Engineer: The target is methylmalonyl-CoA epimerase from an unclassified Candidatus Aminicenantes bacterium, and the binder is a nanobody, numbered sequentially along the chain.

Target sequence: MSRIKGLDHIAVAVRDLEEALKIWQEKLGLILEKVEEVESEGIKVAHLRTPEGFTIELMTPLVSGSSLEKFLAQKGEGLHHLCFEVEDIDQWEEDLTSRGISFLPGYPKAGSRQTIIAFVHPRSMTGVLVEFAQPKGSK

Starting design: EVQLVESGGGLVQPGGSLRLSCVGSGRFSLFDYYGWYRQAPGQEPEFLARISDGGSTEYADSVKGRFTISRDLAKSTVYLQMDYLKPEDTAVYYCNAENEWVPAEAWGQGTQVTVSS

Predicted structure:
Amino acid sequence: MSRIKGLDHIAVAVRDLEEALKIWQEKLGLILEKVEEVESEGIKVAHLRTPEGFTIELMTPLVSGSSLEKFLAQKGEGLHHLCFEVEDIDQWEEDLTSRGISFLPGYPKAGSRQTIIAFVHPRSMTGVLVEFAQPKGSK
Amino acid sequence: EVQLVESGGGLVQPGGSLRLSCVGSGRFSLFDYYGWYRQAPGQEPEFLARISDGGSTEYADSVKGRFTISRDLAKSTVYLQMDYLKPEDTAVYYCNAENEWVPAEAWGQGTQVTVSS
């Protein structure tokens, strides 16, 4: 039951959402579907869609002092994380914990697009920040 | 799910010392940073010190040379050694744990430190 169902999105950290949209939406031609503020994550997110329906998230800090602002200060703009869809995030947590991978503290919790999300530390994923998302209403 | 509990606060005379402890539960060792803040009545919270899971430290100028942060992650504990205490150090002291790039954090309930003759 609790397994990866696919790649849900790739997230990109940007300093200025309007400038990033000129690149990703206007120049690349991706479709802007929604702009959302996710207070629990301290971010503002533009959801862009490829023609085949895959999501690219452009994320900018919503508040001063947020973790995303710290990321931008240290790493600059660029790839932030990969997100995989899972059917049952609580069962997935149990399965991963049994394999030696723990969700970061405070997860699972509510995320964008009415999902329930969790992150695992990059140390557990060969240096990549990885998110798992359960769509609300799944099951 | 991570709970942080501070201890070691109390009343101390100017020039004295205190050692604060913060014990964490659960997934305490998964944080990137562990730190101490304080808040005096009517003032904004003030950052004091931070230590990474790798041992690197950072201090606010107001406490540099007087306060020392350390940690024992095997015991899920972070410490703040406070020396040469002044009346201006009177505040509620909070421990905190957080991750660098995602908003995963925990805070304690605080412990009172009072520096008075």
């Amino acid at each position: 039951m609790s397994r990866i169902k696919g790649l849900d999105h790739i997230a990109v950290a940007v300093r200025d959402l309007e400038e990033a949209l000129k690149i990703w939406q206007e120049k690349l031609g991706l479709i802007l579907e929604k702009v959302e503020e996710v207070e629990s994550e301290g971010i503002k997110v533009a959801h862009l869609r490829t023609p085949e329906g895959f999501t690219i998230e452009l994320m900018t800090p919503l508040v001063s002092g947020s973790s995303l602002e710290k990321f931008l200060a240290q790493k600059g703009e660029g790839l932030h994380h990969l997100c995989f869809e899972v059917e049952d995030i609580d069962q997935w947590e149990e399965d991963l914990t049994s394999r030696g991978i723990s969700f970061l503290p405070g997860y699972p919790k509510a995320g964008s697009r009415q999902t329930i999300i969790a992150f695992v530390h990059p140390r557990s994923m060969t240096g990549v920040l990885v998110e798992f998302a359960q769509p609300k209403g799944s099951k | 799910e991570v709970q942080l509990v501070e201890s070691g606060g109390g009343l101390v005379q100017p020039g004295g010392s205190l050692r604060l402890s913060c014990v964490g539960s659960g997934r305490f060792s998964l944080f990137d940073y562990y730190g101490w803040y304080r808040q005096a009545p009517g003032q904004e919270p003030e950052f004091l010190a931070r230590i990474s899971d790798g041992g690197s430290t950072e201090y606010a100028d107001s406490v540099k040379g007087r306060f020392t942060i350390s940690r024992d992650l095997a015991k899920s504990t972070v410490y703040l050694q406070m020396d040469y205490l002044k009346p201006e150090d009177t505040a509620v002291y909070y421990c905190n744990a957080e991750n660098e790039w995602v908003p995963a954090e925990a805070w304690g309930q605080g412990t009172q430190v009072t520096v008075s003759s």

Structures and outcomes alike are computed, not measured: each effect on binding is inferred from how a structure prediction model scored the interface, so whether any of these designs really binds is unknown. Round one makes two swaps, Asp32Glu in CDR1 and Asn99Asp in CDR3. What happens?

Analyst: The pair ranks worse than the starting design, which stays the working design. There, the binder's Asp32 hydrogen-bonds to the target's His121 and forms a salt bridge with its Arg123, while the binder's Asn99 packs against the target's Leu104. Neither replacement is placed with any confidence. Glu32 keeps the charge but is longer, which may disturb a close pairing, and Asp99 brings a charge towards a greasy leucine. The two swaps came together, so neither can be blamed alone.

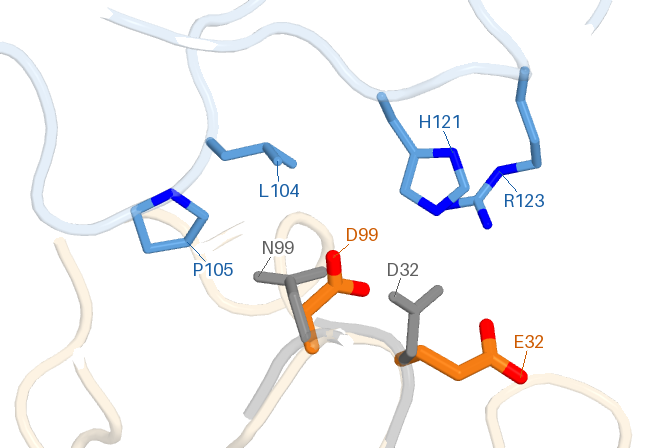
Asp32Glu and Asn99Asp laid onto the earlier design's pose, with the old side chains in gray, the new ones in orange and the target's Leu104, Pro105, His121 and Arg123 in blue. Here and below, any dashes link polar atoms that lie close in one sampled model; the description keeps to bonds found in a majority of the models.

Engineer: Round two stays at position 99 with a single swap, Asn99Phe, which puts a large aromatic ring in CDR3. How does it rank?

Analyst: Far worse, so the working design is unchanged. Asn99 is a modest side chain resting on the target's Leu104. Phenylalanine should like a leucine in principle, yet the model finds no reliable position for it. The likeliest reading is size: the ring may be too bulky for this spot.

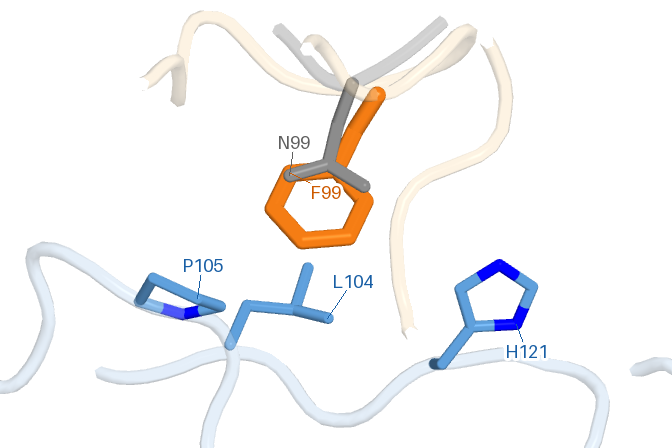
Asn99Phe beside the target's Leu104, Pro105 and His121.

Engineer: Round three pairs Phe31Tyr in CDR1 with Asp53Tyr in CDR2. Where does that land?

Analyst: It ranks better, and both tyrosines are carried into the working design. Tyr31 packs on the target's Pro105, just as Phe31 did. At position 53 the contact changes in kind: Asp53 made a salt bridge with the target's Arg123, whereas Tyr53 lays an aromatic side chain against it. Elsewhere, the binder's Glu100 trades a hydrogen bond to the target's Gln74 for a salt bridge with Lys75, and Trp101 loses its backbone hydrogen bond to His80. An aromatic ring can pack well on arginine, which may help, but this round doesn't separate the two swaps.

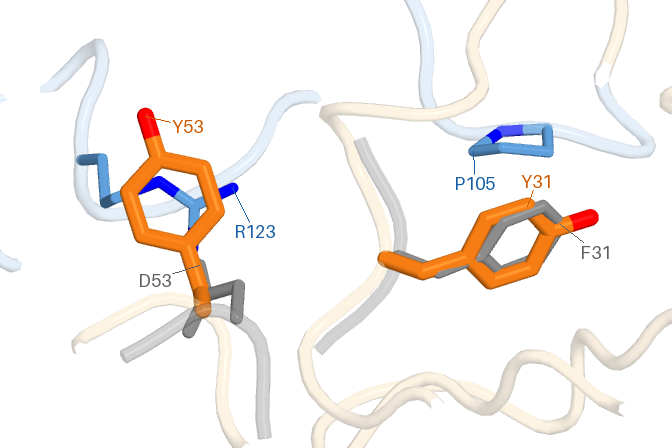
Phe31Tyr and Asp53Tyr near the target's Pro105 and Arg123.

Engineer: Round four changes Leu30Tyr in CDR1 and Trp101Arg in CDR3. Does the working design gain?

Analyst: No, it ranks far worse, and both swaps are dropped. In the working design, Leu30 packs on the target's Ser102, Leu104 and Pro105, and Trp101 covers Phe71, Lys75, His121, Pro122 and Leu129. Neither new side chain settles into a dependable position. Arg101 gives up a broad aromatic surface and puts a positive charge near the target's Lys75, a plausible source of trouble. How much Leu30Tyr contributes is unknown.

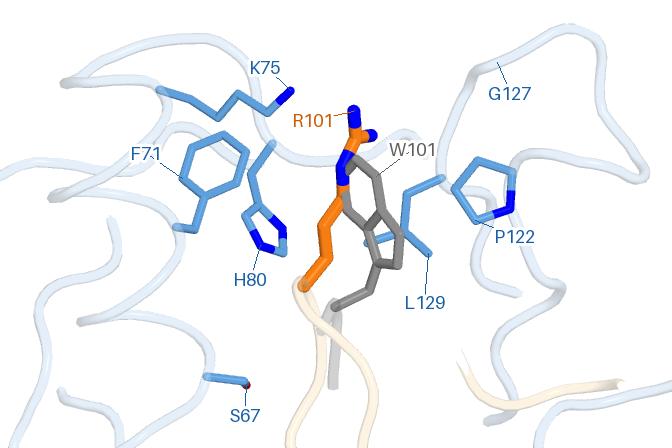
Trp101Arg among the target's Ser67, Phe71, Lys75, His80, Pro122, Gly127 and Leu129.

Engineer: Round five is one swap, Tyr53Asp, restoring the original CDR2 residue while Tyr31 stays. What does that show?

Analyst: It ranks worse, so Tyr53 stays. Asp53 recovers its salt bridge with the target's Arg123, but the binder's Asp32 loses its own salt bridge with that same arginine, and Val102 no longer packs on the target's Leu104. Perhaps two acids sharing one arginine gain little over one acid plus a ring. With Tyr31 in place, then, the predictions prefer tyrosine to aspartate at position 53.

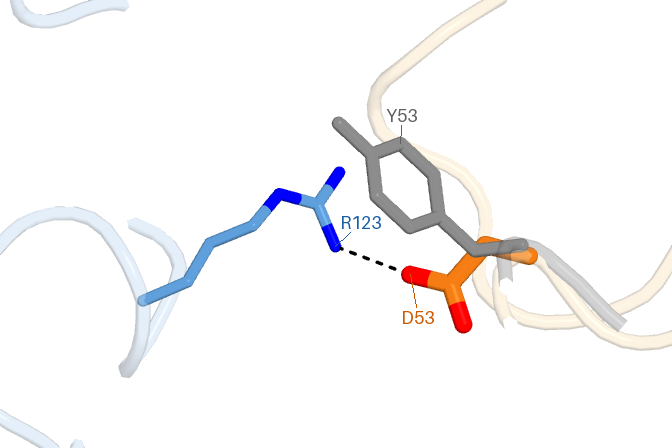
Tyr53Asp facing the target's Arg123.

Engineer: Round six alters both tyrosines, with Tyr31Trp in CDR1 and Tyr53Glu in CDR2. Better or worse?

Analyst: Far worse, and neither is kept. Tyr31 had been packing on the target's Pro105 and Tyr53 on its Arg123; the model is unsure where either replacement goes. Glu53 has the right charge for an arginine, but an acid at 53 has already ranked below tyrosine. Trp31 is larger than tyrosine, which may also count against it, though the pairing hides each swap's share.

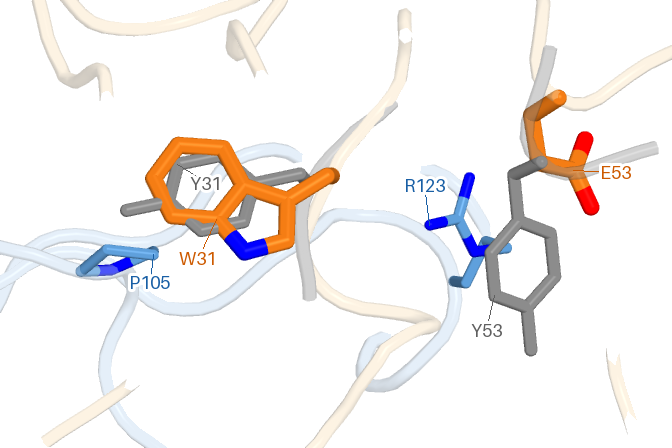
Tyr31Trp and Tyr53Glu near the target's Pro105 and Arg123.

Engineer: Round seven replaces an acid in CDR3 with a greasy side chain: Glu100Ile, on its own. How does the prediction respond?

Analyst: This one ranks better, so Ile100 joins the working design. Glu100 held a salt bridge with the target's Lys75; Ile100 instead packs along Lys70 and Lys75. A lysine has a long hydrocarbon stretch below its charge, and isoleucine probably profits from that. Other contacts shift too. The binder's Tyr33 gains a hydrogen bond to the target's Gln74, and the backbones of Tyr31 and Val102 gain hydrogen bonds to Arg123 and Ser67. Val2 loses its packing on Pro105.

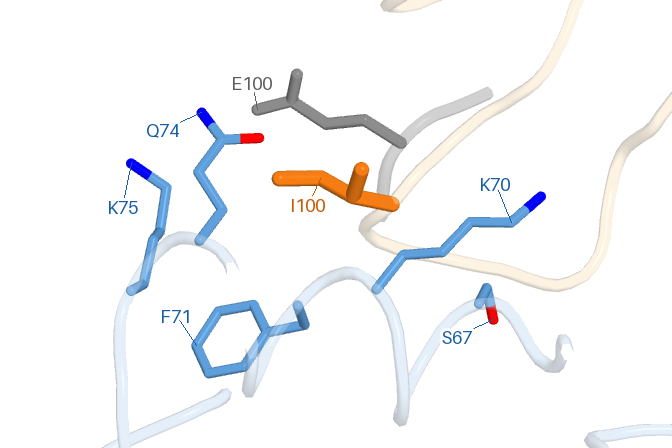
Glu100Ile among the target's Ser67, Lys70, Phe71, Gln74 and Lys75.

Engineer: Round eight takes two neighbors in CDR3, Ile100Pro and Trp101Tyr. What is the verdict?

Analyst: The pair ranks far worse and is set aside. Locally the loss looks small: Pro100 still packs on the target's Lys70, Phe71 and Gln74, and Tyr101 keeps all of Trp101's packing partners except Lys75. The larger change is in CDR1, where the binder's Arg27 loses its salt bridge with the target's Glu93 and its packing on Pro105. Proline stiffens a backbone, so it may have shifted the loop, but this round alone can't settle which swap is at fault.

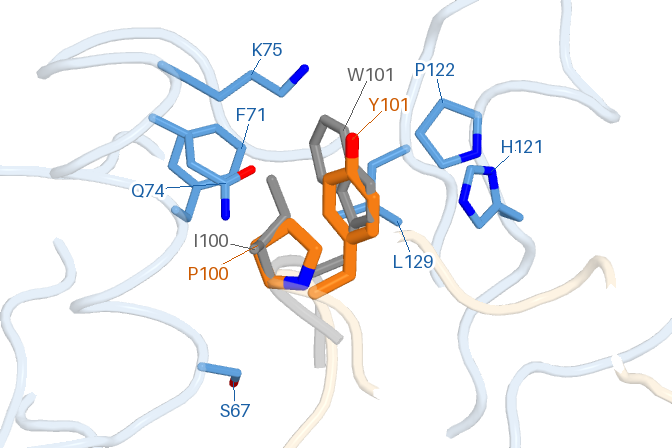
Ile100Pro and Trp101Tyr with the target's Ser67, Phe71, Gln74, Lys75, His121, Pro122 and Leu129.

Engineer: Round nine tries Trp101Tyr again, with Ile100 intact and Ser29Pro added in CDR1. Does the company matter?

Analyst: It appears to, since this pair ranks better and is carried forward. Tyr101 again packs on the target's Phe71, His121, Pro122 and Leu129, without Lys75. Pro29 preserves the backbone hydrogen bond that Ser29 made to Arg123, and the binder's Val2 packs on Pro105 once more. Trp101Tyr is thus acceptable in this setting, which shifts suspicion for round eight towards Ile100Pro. Whether Ser29Pro or Trp101Tyr brings the gain isn't resolved.

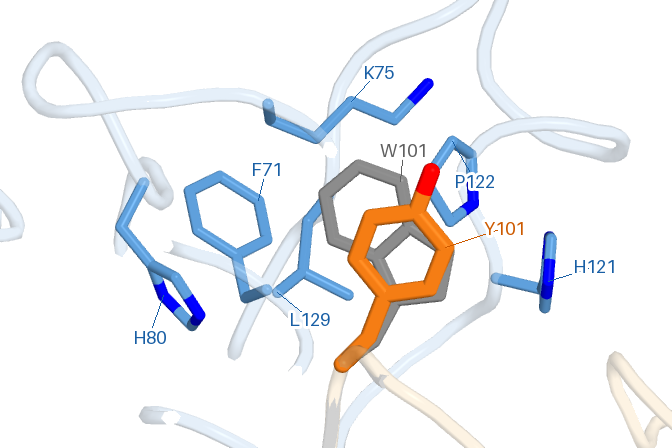
Trp101Tyr beside the target's Phe71, Lys75, His80, His121, Pro122 and Leu129.

Engineer: Round ten makes three CDR3 swaps at once: Glu98Asp, Asn99Thr and Tyr101Trp, the last restoring the original residue. How do they fare together?

Analyst: The trio ranks better, and all three enter the working design. Asp98 keeps the salt bridge that Glu98 had with the target's Lys70. Thr99 only grazes the target's Ser67, about as lightly as Asn99 touched its surroundings. Trp101 regains packing on Lys75 while holding Phe71, His121, Pro122 and Leu129. In CDR1, the backbone hydrogen bond to Arg123 passes from Pro29 to Leu30. The wider aromatic surface of tryptophan may help, but the three swaps can't be told apart.

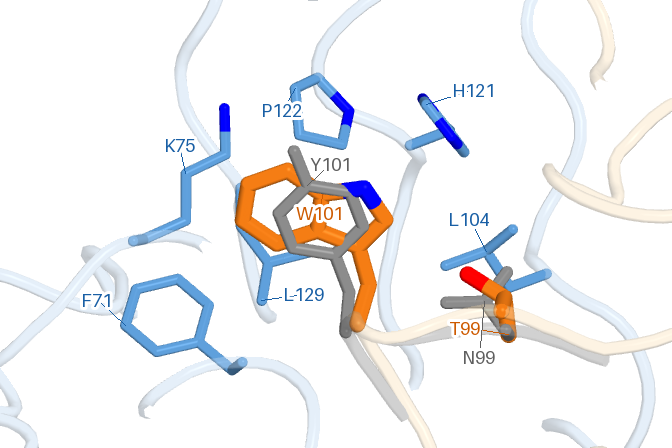
Tyr101Trp and Asn99Thr near the target's Phe71, Lys75, Leu104, His121, Pro122 and Leu129.

Engineer: Round eleven turns to Arg27Phe in CDR1, along with Tyr53Leu in CDR2. What becomes of the working design?

Analyst: It stands, because the pair ranks far worse. Arg27 does a lot in this interface: a salt bridge with the target's Glu93, side-chain hydrogen bonds to the backbone of Phe103, Leu104 and Tyr107, and packing on Phe103 and Pro105. Phe27 finds no lasting contact with the target, and it can't replace the charge. Leu53 still packs on Arg123, so the visible damage is mostly at 27, though the swaps weren't tested apart.

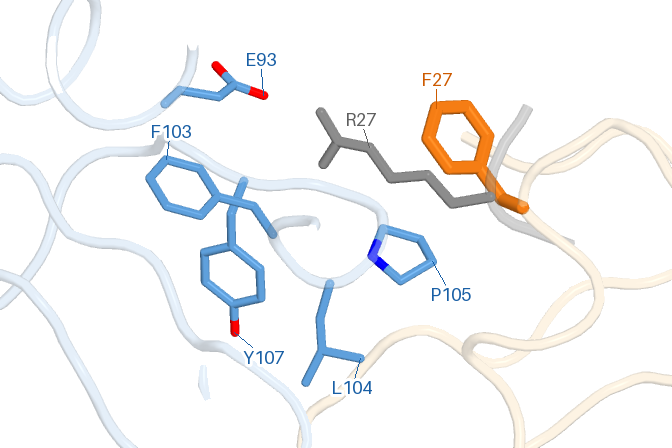
Arg27Phe with the target's Glu93, Phe103, Leu104, Pro105 and Tyr107.

Engineer: Round twelve trims the same arginine with Arg27Ala and adds Tyr31His, also in CDR1. Where does it rank?

Analyst: Far worse again, with nothing carried forward. Alanine has neither the charge to pair with the target's Glu93 nor the length and polarity to replace Arg27's hydrogen bonds. Tyr31, which packs on the target's Pro105 and makes a backbone hydrogen bond to Arg123, is also gone. The model can't place either new residue reliably, so their separate costs stay unknown.

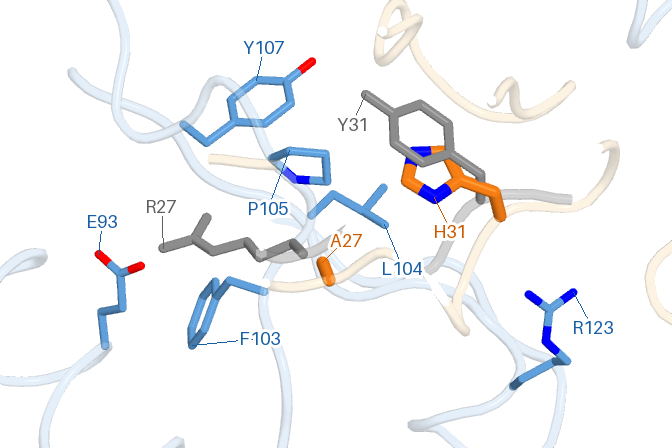
Arg27Ala and Tyr31His with the target's Glu93, Phe103, Leu104, Pro105, Tyr107 and Arg123.

Engineer: Round thirteen combines Asp32Ser in CDR1 with Ile100His in CDR3. Any improvement?

Analyst: None; it ranks far worse and is discarded. Asp32 hydrogen-bonds to the target's His121 and pairs with its Arg123, and uncharged Ser32 keeps neither contact. His100 still packs on the target's Lys70 and Phe71 but drops Gln74 and Lys75, which Ile100 also covered. Losing the negative charge opposite Arg123 is a likely part of the cost, but the two swaps share the result.

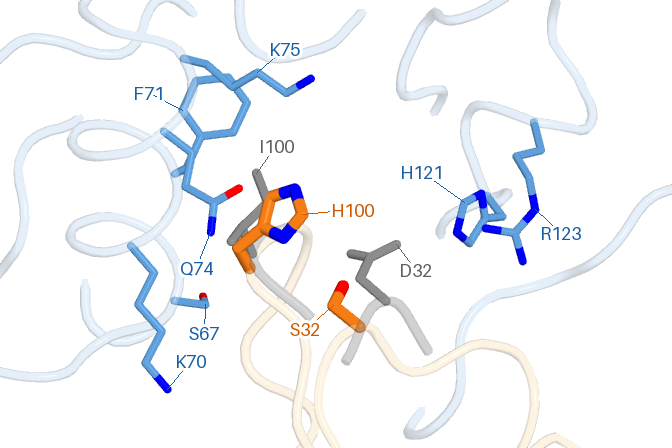
Asp32Ser and Ile100His with the target's Ser67, Lys70, Phe71, Gln74, Lys75, His121 and Arg123.

Engineer: Round fourteen brings back Tyr31His, this time beside Tyr53Met in CDR2. Does the new partner change anything?

Analyst: Not for the better: the pair ranks far worse, and both tyrosines remain. They had been packing on the target's Pro105 and Arg123, and neither His31 nor Met53 takes up a trustworthy position. Both swaps remove a tyrosine ring, which could be the common problem, but the contacts don't divide the blame.

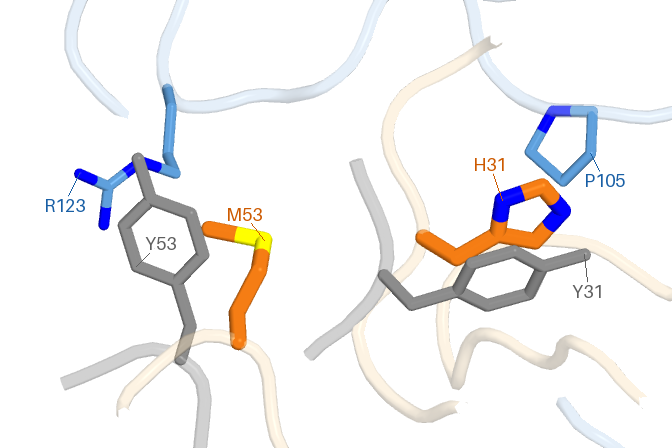
Tyr31His and Tyr53Met near the target's Pro105 and Arg123.

Engineer: Round fifteen cuts position 53 down with Tyr53Ala and adds Glu105Asn near the end of CDR3. What is the effect?

Analyst: It ranks worse, so the working design holds. Ala53 is too small to replace tyrosine's packing on the target's Arg123 and makes no lasting contact. Glu105 only skimmed the target's Lys70 to begin with, and Asn105 makes no lasting contact either. The binder's Leu30 also stops packing on the target's Leu104. The lost ring is the more visible change, although the swaps came as a pair.

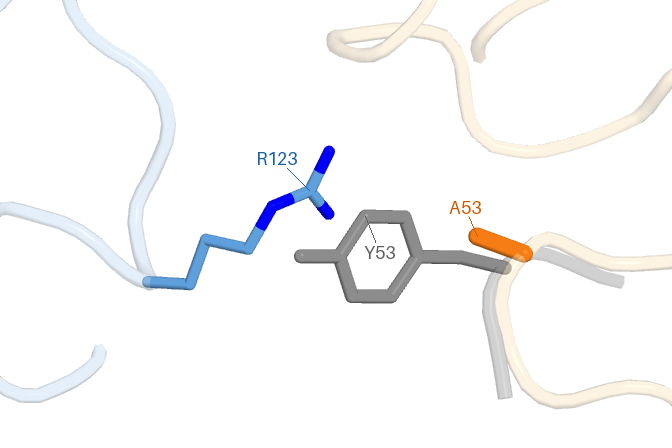
Tyr53Ala facing the target's Arg123.

Engineer: Round sixteen is a lone swap in CDR1, Tyr31Arg. How does a positive charge do there?

Analyst: Badly, by this prediction: it ranks far worse, and Tyr31 stays. Tyr31 packs on the target's Pro105, and its backbone hydrogen-bonds to Arg123. Arg31 has no well-defined place in the model. Setting one arginine near another probably causes repulsion, and the aromatic ring is lost as well. As a single swap, this result belongs to position 31 alone.

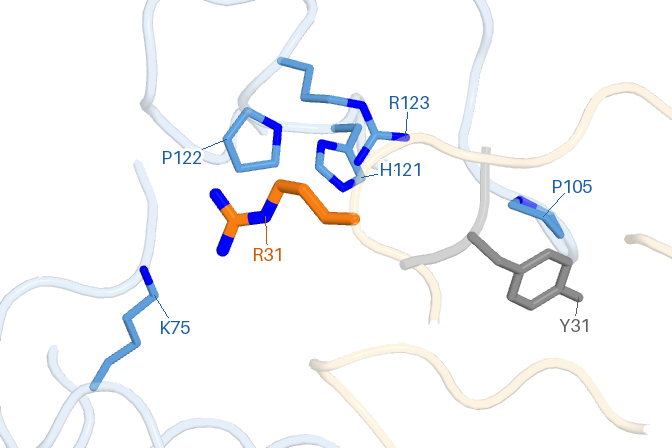
Tyr31Arg laid onto the earlier design's pose, with the target's Lys75, Pro105, His121, Pro122 and Arg123.

Engineer: Round seventeen makes three swaps across the loops: Arg27Trp, Tyr53Lys and Glu105Tyr. Where does that leave things?

Analyst: The trio ranks far worse, and the working design stands. None of the three new side chains is modelled with certainty. Trp27 can't supply the charge that Arg27 offers the target's Glu93, and Lys53 sets a positive charge near the target's Arg123. Either could hurt; the round doesn't say which matters more, or what Glu105Tyr adds.

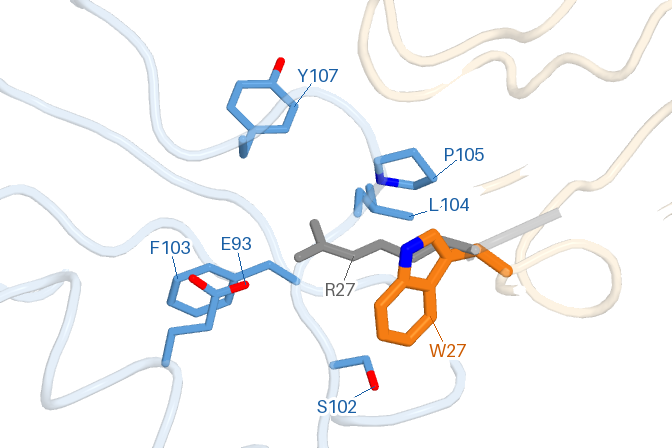
Arg27Trp with the target's Glu93, Ser102, Phe103, Leu104, Pro105 and Tyr107.

Engineer: Which design comes out on top, then?

Analyst: The working design from round ten, which ranks far better than the start. It carries Ser29Pro, Phe31Tyr, Asp53Tyr, Glu98Asp, Asn99Thr and Glu100Ile, with Trp101 as it began.

Best design: EVQLVESGGGLVQPGGSLRLSCVGSGRFPLYDYYGWYRQAPGQEPEFLARISYGGSTEYADSVKGRFTISRDLAKSTVYLQMDYLKPEDTAVYYCNADTIWVPAEAWGQGTQVTVSS

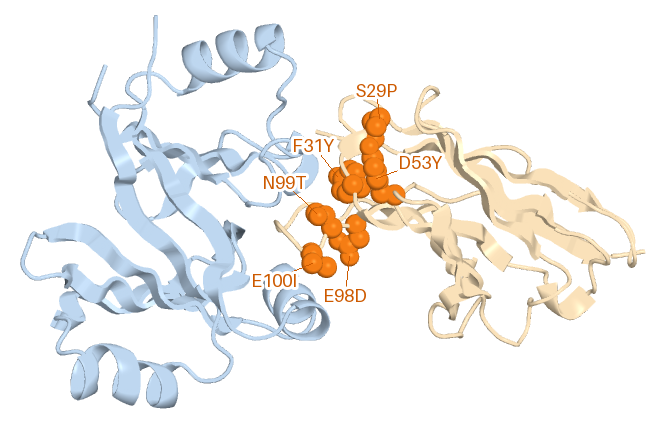
The whole complex, with the target in pale blue, the binder in pale orange and the side chains that differ from the start as orange spheres.

Engineer: What does this target want from a binder?

Analyst: The predictions favor a charged anchor at each end of CDR1. Position 27 wants arginine, for the target's Glu93 and the backbone nearby; phenylalanine, alanine and tryptophan all came with far worse rankings, though always alongside other swaps. Position 32 wants aspartate, facing the target's His121 and Arg123; glutamate and serine both sat in losing pairs.

Between them, position 31 favors tyrosine against the target's Pro105. Arginine fails there on its own, while tryptophan and histidine fail only in company. Position 53 favors tyrosine packed on the target's Arg123. Aspartate ranks worse there by itself, and glutamate, leucine, methionine, alanine and lysine were all in losing combinations.

In CDR3, position 100 favors a greasy, branched side chain along the target's Lys70 and Lys75. Isoleucine beats glutamate in a clean comparison; proline and histidine look poor, but less certainly. Position 101 favors a broad aromatic over the target's Phe71, His121, Pro122 and Leu129: tryptophan and tyrosine both appear in improved designs, while arginine appears in a far worse one. An acid at 98 can pair with the target's Lys70, and position 99 seems to want something small and uncharged, with phenylalanine the clearest thing to avoid.